Researcher: Which surface of bacterial ribonuclease HI does this 66-residue minibinder cover?

The target sequence is: MSTQQTHTIYIGISSTQEQSALALVIYDEDGLKVRDYVIDLDKPVNNTELEMIALIEGLEYALDDDEIVMRSDFCVRGFNEWLDNWKRKGWRKADNKPVAYRDYWQIVEKLRSAKYIKVRRAERCCPQIDEAYALAKPIHHH

The starting binder is: SEKVERVSVEFKALFTAIVLYFYLHDRGPELFRQVARGYAEVRRDPSGERELDARLSRIYADLLAQ

Predicted structure:
């Protein structure tokens, strides 16, 4: 029997014309930060794609009953509200075009089906997600 | 050195391997669950980095044997 302590995973991103990065800042049930890390990408990507990559990283880290916290409305609503319908409709929108970021959503669906993970939008005042966004930013030195 | 772990990874390579694994194991949801949970457990244990490499290598070897 493992000691099961749930983690809350706060996602931050930063994308510039020169660099993209994502950060995970992870707290346990007692409010203690247990890990933080940054992944630098080898090329810039737009914010929504970076958010999808960060969601997948969070889902890969997470175990049952963990919670991922994001600012991304697209990611949170996709995960909670749209994903089942997209899968049922063959990953196509009402106009028969593929769902935006379909390949990422297919990976998210597989990860969601494998574990019981919660994903929610960050509250307006959320110091932990502010920390994650700050961590993802490039170091500015003069 | 930095206080914050900063991993320069070939994200595309890892991402591609995971995507191919999911595609190949779409027919085996229980094995996929075991792999996804095992991967997360290794990611949570900082002392288990060598074990992470060994487990990933085993997963990839099993994929190739199919």
């Amino acid at each position: 029997m493992s000691t099961q302590q749930t983690h809350t995973i706060y996602i931050g991103i930063s994308s510039t014309q020169e660099q993209s990065a994502l950060a995970l800042v992870i707290y346990d049930e007692d409010g203690l930060k247990v890990r933080d890390y940054v992944i630098d990408l080898d090329k810039p990507v737009n914010n929504t794609e970076l958010e999808m990559i960060a969601l997948i990283e969070g889902l890969e880290y997470a175990l049952d009953d963990d919670e991922i916290v994001m600012r991304s409305d697209f990611c949170v609503r996709g995960f909670n509200e749209w994903l089942d319908n997209w899968k049922r409709k063959g990953w196509r929108k009402a106009d028969n075009k593929p769902v935006a970021y379909r390949d990422y959503w297919q990976i998210v669906e597989k990860l969601r089906s494998a574990k019981y993970i919660k994903v929610r939008r960050a509250e307006r005042c959320c110091p932990q997600i502010d920390e994650a966004y700050a961590l993802a930013k490039p170091i500015h030195h003069h | 050195s930095e206080k914050v772990e900063r991993v320069s990874v070939e994200f595309k390579a890892l991402f591609t391997a995971i995507v191919l694994y999911f595609y190949l194991h779409d027919r085996g949801p229980e094995l996929f669950r075991q792999v996804a949970r095992g991967y997360a457990e290794v990611r949570r244990d900082p002392s288990g980095e060598r074990e992470l490499d060994a487990r990933l290598s085993r997963i990839y070897a099993d994929l190739l044997a199919q």

Modeller: The site is a mostly helical face of the target with neighbouring strands and loops, where hydrophobic side chains lie among acidic and basic ones. Every structure and every change in binding here is computed by a model, not measured.

Researcher: Each trial alters the best binder so far, the parent sequence. What comes of valine 7 to serine with phenylalanine 15 to glycine?

Modeller: Predicted binding is about the same, so the parent sequence stays. The substitutions put a small polar residue in the binder's opening loop and strip a ring from its first helix. Neither version can be placed reliably on the target, so there are no contacts to compare.

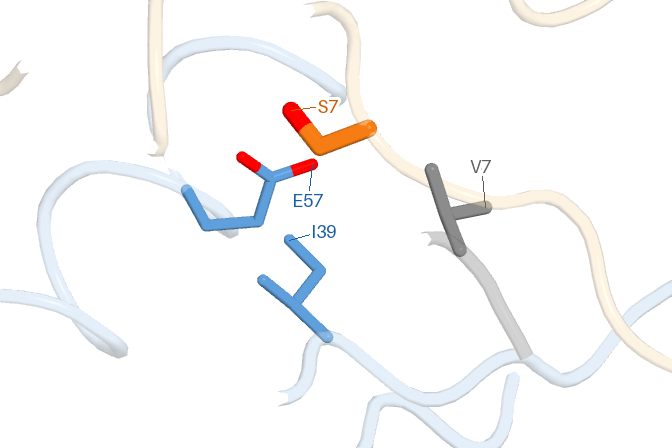
Valine 7 to serine near target Ile39 and Glu57, with the old binder laid onto the new pose, the old side chain gray, the new one orange and target residues blue. Here and below, any dashes link polar atoms that lie close in one sampled model; the text counts only contacts that most of the models share.

Researcher: And glutamate 5 to glycine?

Modeller: It is predicted to be harmless but no help, and is not kept. The opening loop loses a negative charge, and the binder still has no well-defined position.

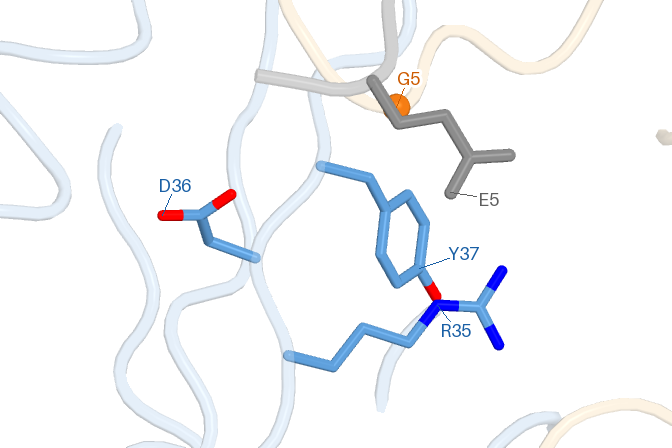
Glutamate 5 to glycine, with target Arg35, Asp36 and Tyr37.

Researcher: What about valine 7 to histidine with glycine 28 to aspartate?

Modeller: Predicted binding is far stronger, and both enter the parent sequence. The binder now has a definite placement. Its His7 rests against target Tyr37 and forms backbone-to-backbone hydrogen bonds with target Val38 and Asp40, as neighbouring strands do. Binder Asp28, in the loop after the first helix, makes no lasting target contact. It might restrain that loop, but the trial does not separate the two effects.

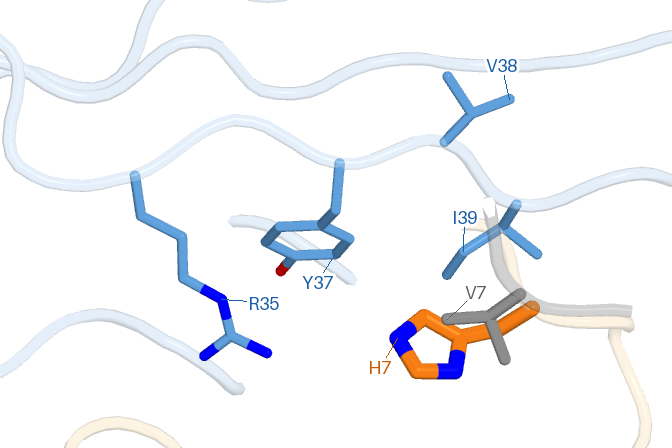
Valine 7 to histidine, with target Arg35, Tyr37, Val38 and Ile39.

Researcher: How do glutamate 2 to proline, glutamate 5 to glycine and arginine 6 to glycine fare together?

Modeller: The variant is predicted to bind far more weakly and is dropped. Binder Glu2 has no stable contact to lose, but Glu5 forms a salt bridge with target Arg35, touches Tyr37 and bonds to the Val38 backbone. Binder Arg6 pairs with target Asp40 and lies against Val38 and Ile139. The variant has no reliable placement, perhaps because the glycines remove these side chains and loosen the loop.

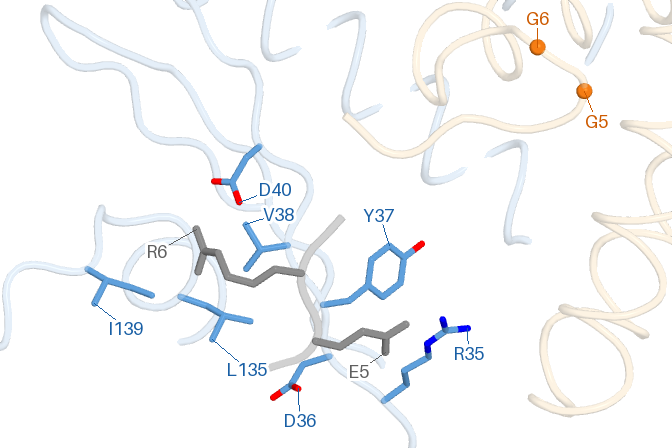
Arginine 6 to glycine and glutamate 5 to glycine, laid onto the earlier pose near target Arg35, Tyr37, Val38 and Asp40.

Researcher: What happens with tyrosine 23 to leucine, arginine 33 to lysine and glutamate 49 to serine?

Modeller: This is a much poorer predicted binder, and the parent sequence stands. In the binder's first helix, Tyr23 hydrogen-bonds to target Trp91 and Gln106 and leans on Gln106 and Lys110, whereas Leu23 holds no contact. In its third helix, Ser49 loses the glutamate's salt bridge to target Arg35. Binder Lys33, in the second helix, meets target Ala114 as the arginine does. The lost polar contacts may outweigh new ones around target Ile39 and Asp42.

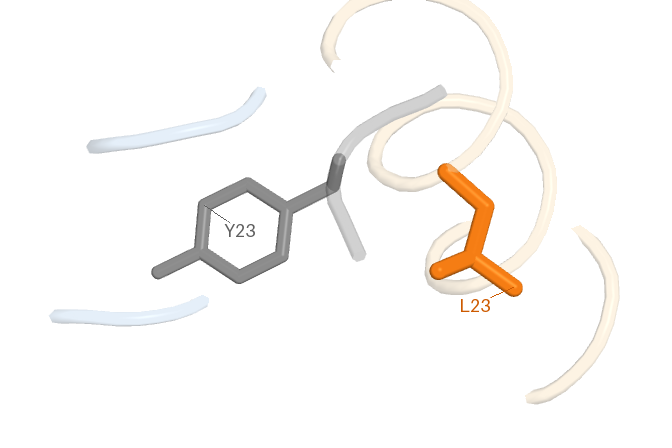
Tyrosine 23 to leucine, with the old binder laid onto the new pose and no target residue near enough to draw.

Researcher: And glutamate 5 to glycine, tyrosine 23 to valine and leucine 24 to lysine?

Modeller: That design is predicted to bind far more tightly, and all three carry forward. Binder Val23 gives up the tyrosine's hydrogen bonds but stays against target Gln106 and Lys110. Binder Phe15 now reaches target Leu111, and binder Phe22 reaches target Lys110. Meanwhile binder Gly5 only grazes target Tyr37, binder positions 5 and 6 lose their salt bridges, and position 24 has no regular contact before or after. Closer seating of the first helix may explain the gain, though no single substitution can take the credit.

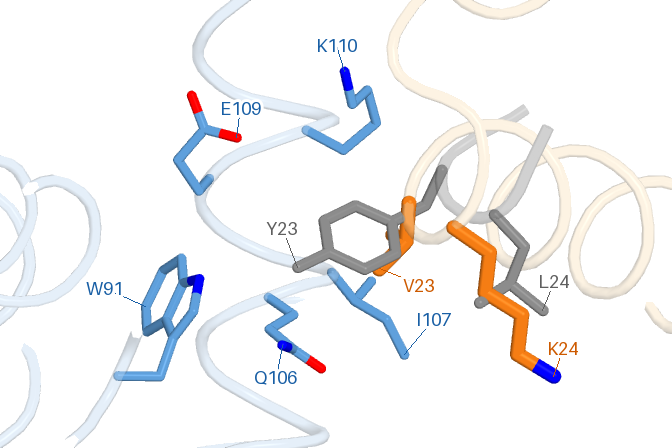
Tyrosine 23 to valine and leucine 24 to lysine, with target Trp91, Gln106, Ile107 and Lys110.

Researcher: What about phenylalanine 15 to tryptophan with valine 19 to alanine?

Modeller: Predicted binding is weaker, so neither stays. Binder Phe15 lies against target Glu60 and Leu111; tryptophan adds a hydrogen bond to Glu60 but loses Leu111. A helical turn away, binder Ala19 loses the valine's contact with target Ile107. The new bond seems a poor trade for that hydrophobic packing.

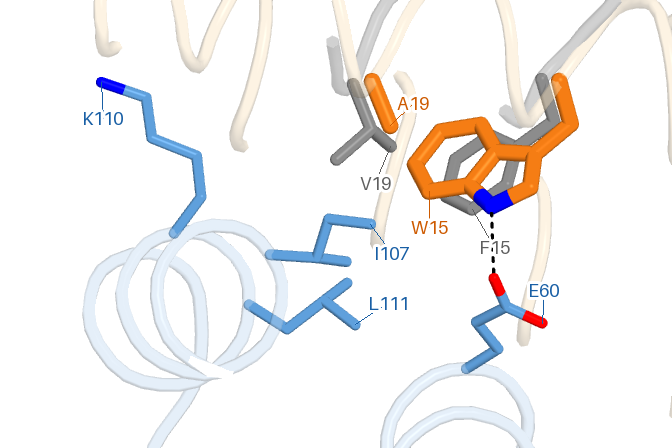
Phenylalanine 15 to tryptophan and valine 19 to alanine, with target Glu60, Ile107, Lys110 and Leu111.

Researcher: What does glutamate 2 to proline do alone?

Modeller: Predicted binding hardly moves, and the parent sequence is unchanged. Binder Glu2 only brushes target Asp36 and Tyr37, so little appears to be lost when proline makes no lasting contact.

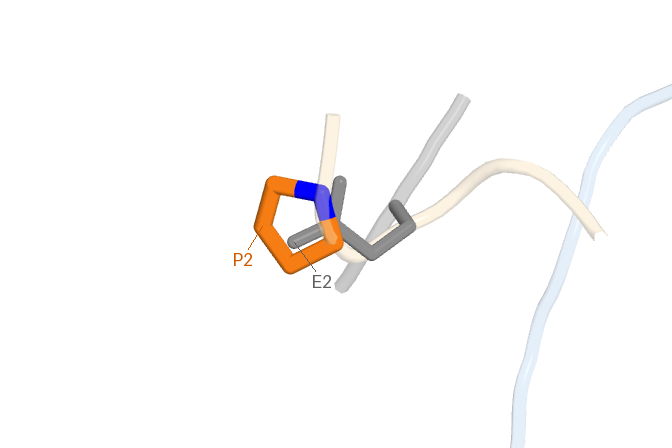
Glutamate 2 to proline, with the old binder laid onto the new pose and no target residue within drawing range.

Researcher: And phenylalanine 15 to tryptophan with aspartate 26 to arginine?

Modeller: The pair is predicted to be very harmful and is discarded. Binder Trp15 again gains a bond to target Glu60 while losing Leu111. Binder Asp26, in the loop after the first helix, forms a salt bridge with target Lys110, which a positive arginine cannot do. Binder Phe22 also leaves that lysine, so a looser hold there is a plausible contributor.

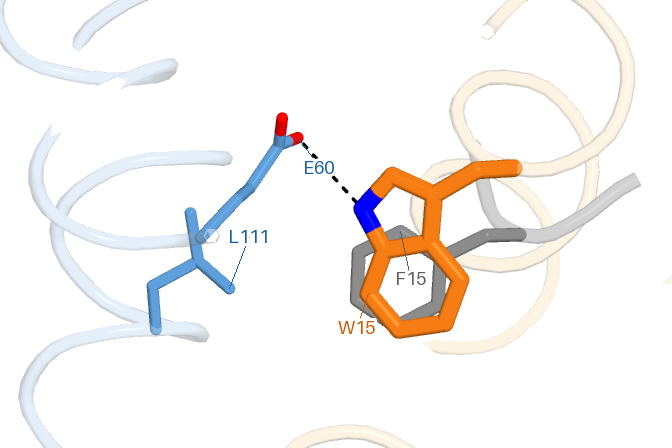
Phenylalanine 15 to tryptophan, with target Glu60 and Leu111.

Researcher: How about glycine 5 to lysine, valine 23 to phenylalanine and arginine 44 to histidine?

Modeller: This variant is predicted to bind much worse and is set aside. Binder Arg44, in the second helix, lies against target His7, Tyr61 and Leu63 and pairs with Asp66. The shorter, mostly neutral histidine keeps the packing and bonds to the target's Tyr61 backbone, but loses the salt bridge. Binder Phe23 keeps target Gln106 but loses Lys110, and binder Lys5 loses the glycine's faint touch on target Tyr37. Both the missing charge pair and the bulkier ring could matter.

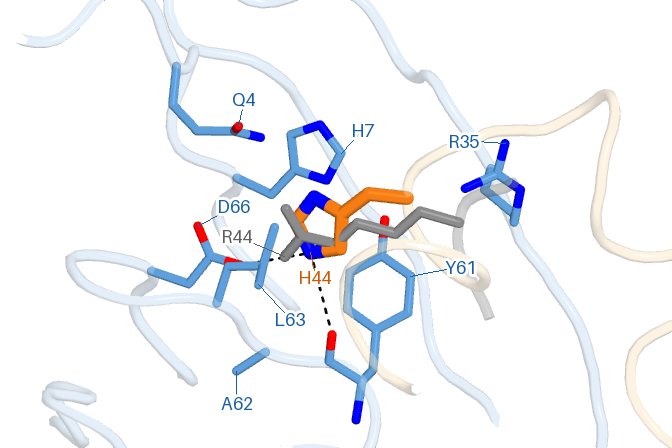
Arginine 44 to histidine, with target His7, Tyr61, Leu63 and Asp66.

Researcher: What about arginine 6 to glycine alone?

Modeller: It is predicted to be harmless, with no gain to carry forward. In this parent sequence binder Arg6 has no steady partner on the target, and glycine finds none either.

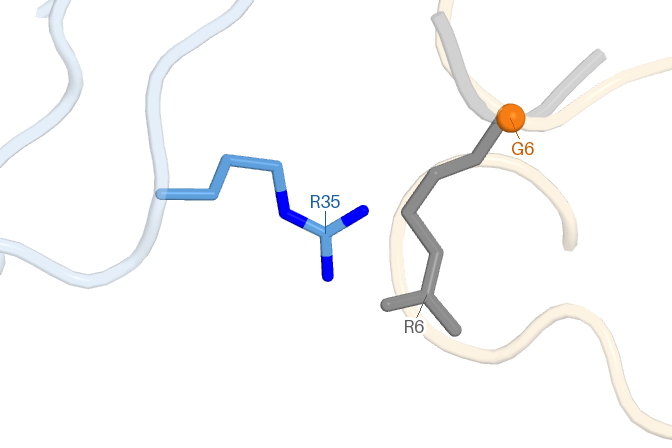
Arginine 6 to glycine, with target Arg35.

Researcher: And histidine 7 to lysine, valine 23 to aspartate and tyrosine 39 to asparagine?

Modeller: Predicted binding is far weaker, so all three are dropped. Binder Asp23 replaces the valine's packing with a negative charge near target Glu109, which probably repels it. Binder Asn39 scarcely reaches target Glu60, where the tyrosine rests. Binder Lys7 swaps the histidine's slight contact with target Glu57 for backbone bonds to Val38 and Asp40, apparently too little to compensate.

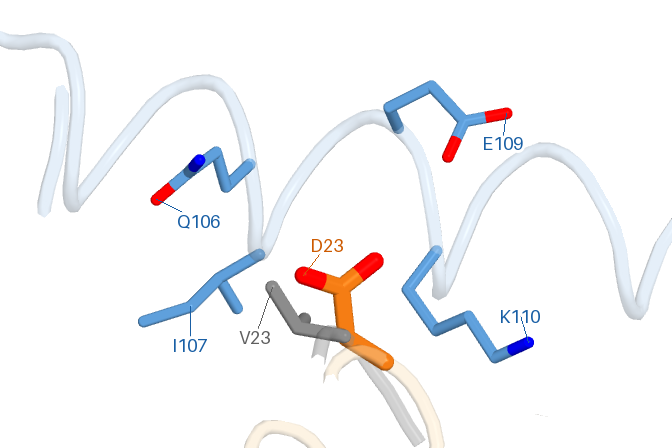
Valine 23 to aspartate, with target Gln106, Ile107, Glu109 and Lys110.

Researcher: What follows from phenylalanine 22 to methionine, arginine 37 to valine and arginine 43 to lysine?

Modeller: The design is predicted to bind about as well, and the parent sequence remains. Binder Met22 still lies on target Lys110. Binder Lys43 keeps the salt bridge to target Glu57, though not the hydrogen bond to Tyr37. Binder Val37 touches target Lys115 and loses the salt bridge to Asp64, but binder Arg33 takes that bridge over. Similar chemistry and a nearby replacement may explain the tolerance.

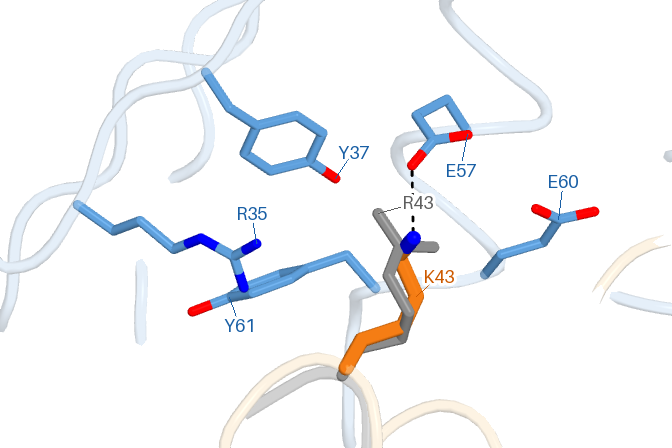
Arginine 43 to lysine, with target Arg35, Tyr37, Glu57, Glu60 and Tyr61.

Researcher: And glutamate 2 to proline, arginine 6 to glycine and aspartate 53 to tyrosine?

Modeller: Predicted binding is essentially unchanged, and none is kept. Binder Pro2 settles against target Tyr37, which the glutamate only skims, while binder positions 6 and 53, the latter in the third helix, have no persistent contact either way. The binder now carries Pro2, Gly5 and Gly6, the combination predicted to be so harmful earlier, which suggests it has come to depend less on its opening loop.

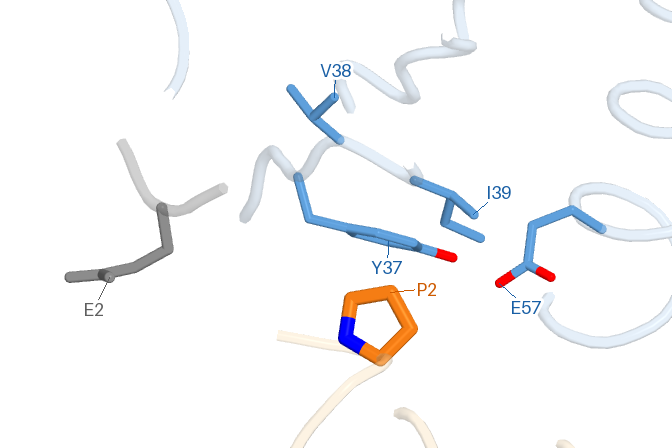
Glutamate 2 to proline, with the old binder laid onto the new pose near target Tyr37, Val38, Ile39 and Glu57.

Researcher: What about valine 19 to leucine with phenylalanine 32 to asparagine?

Modeller: They make a far poorer predicted binder and are not retained. Binder Phe32, in the second helix, spans target Lys110, Leu111 and Ala114, whereas the small, polar asparagine only grazes Ala114. Binder Leu19 keeps target Ile107 and adds Leu111, but binder Phe15 loses Leu111. Uncovering this hydrophobic patch is a likely cost, although crowding by the leucine may contribute.

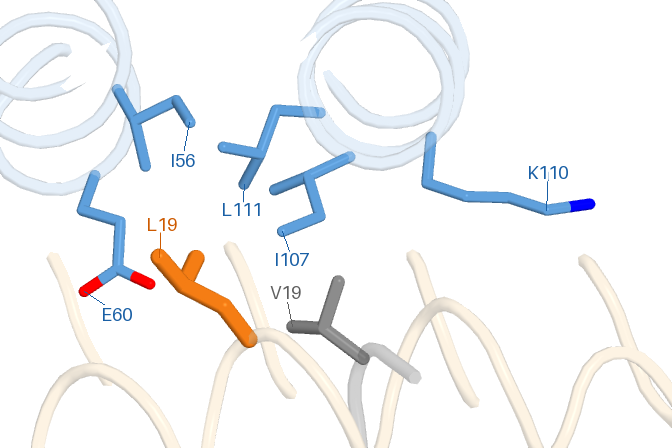
Valine 19 to leucine, with target Ile56, Glu60, Ile107, Lys110 and Leu111.

Researcher: What does tyrosine 39 to asparagine do by itself?

Modeller: It is predicted to be harmful, so tyrosine stays. Its ring lies against target Glu60, which asparagine hardly reaches. Along the same second helix, binder Glu41 loses target Leu63 and binder Arg43 loses its bond to target Tyr37, although the opening loop regains some contacts. The ring probably helps seat this helix.

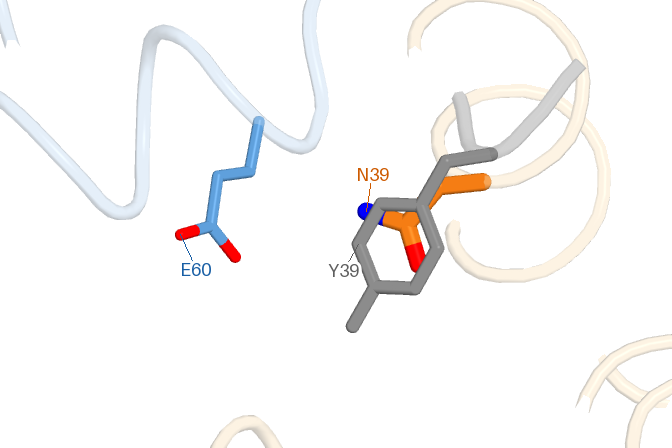
Tyrosine 39 to asparagine, with target Glu60.

Researcher: And histidine 7 to valine?

Modeller: This is predicted to bind better and becomes the parent sequence. Binder His7 by now only brushes target Glu57, and valine makes no regular contact, but binder Val4 gains packing against target Ile39. The loop may sit more comfortably, though the contacts at position 7 do not explain the gain.

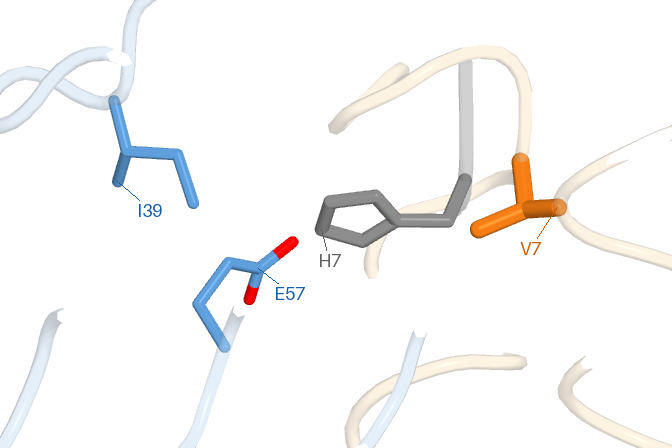
Histidine 7 to valine, with target Ile39 and Glu57.

Researcher: What about valine 35 to isoleucine?

Modeller: Predicted binding stays level, and valine remains. Neither side chain engages the target from this position in the binder's second helix, so the extra carbon seems to offer nothing.

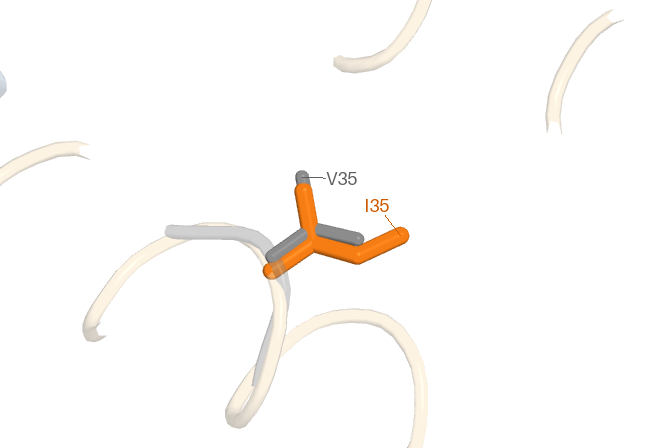
Valine 35 to isoleucine, with no target residue close enough to show.

Researcher: Which design is best overall?

Modeller: The one from the histidine 7 to valine trial: SEKVGRVSVEFKALFTAIVLYFVKHDRDPELFRQVARGYAEVRRDPSGERELDARLSRIYADLLAQ

It is predicted to bind far more tightly than the start, with a confidently modelled interface. It carries glutamate 5 to glycine, tyrosine 23 to valine, leucine 24 to lysine and glycine 28 to aspartate, while position 7 is back to its starting valine.

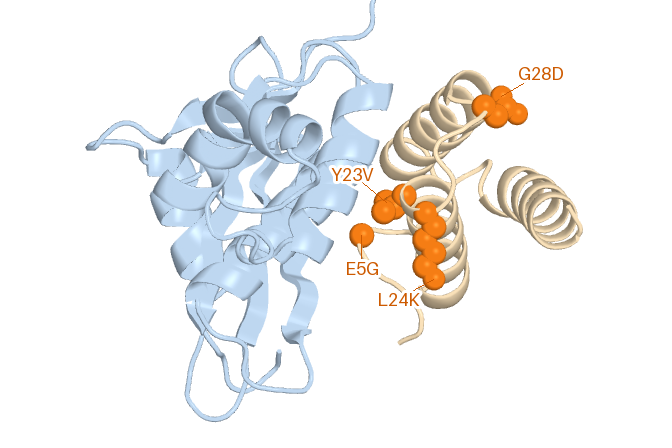
The whole final complex, with the target pale blue, the binder pale orange and side chains that differ from the start as orange spheres.

Researcher: So what does this target want from a binder?

Modeller: The predictions favor hydrophobic cover for target Ile107, Leu111, Ala114 and the long side chain of Lys110, supplied by binder Phe15, Leu20, Phe22, a compact Val23 and Phe32. They also favor binder Tyr39 against target Glu60. Around that packing they favor complementary charges: binder Asp26 for target Lys110, binder Lys12 for target Glu57 and Glu60, and binder Arg37, Arg43 and Arg44 for target Asp64, Glu57 and Asp66 respectively. Methionine at binder position 22, valine at 37 and lysine at 43 are tolerated together.

They disfavor asparagine at binder position 39. Less certainly, because these come in combinations, they disfavor tryptophan at 15, alanine at 19, a larger or acidic residue at 23, a positive charge at 26, a small polar residue at 32 and loss of the charge at 44.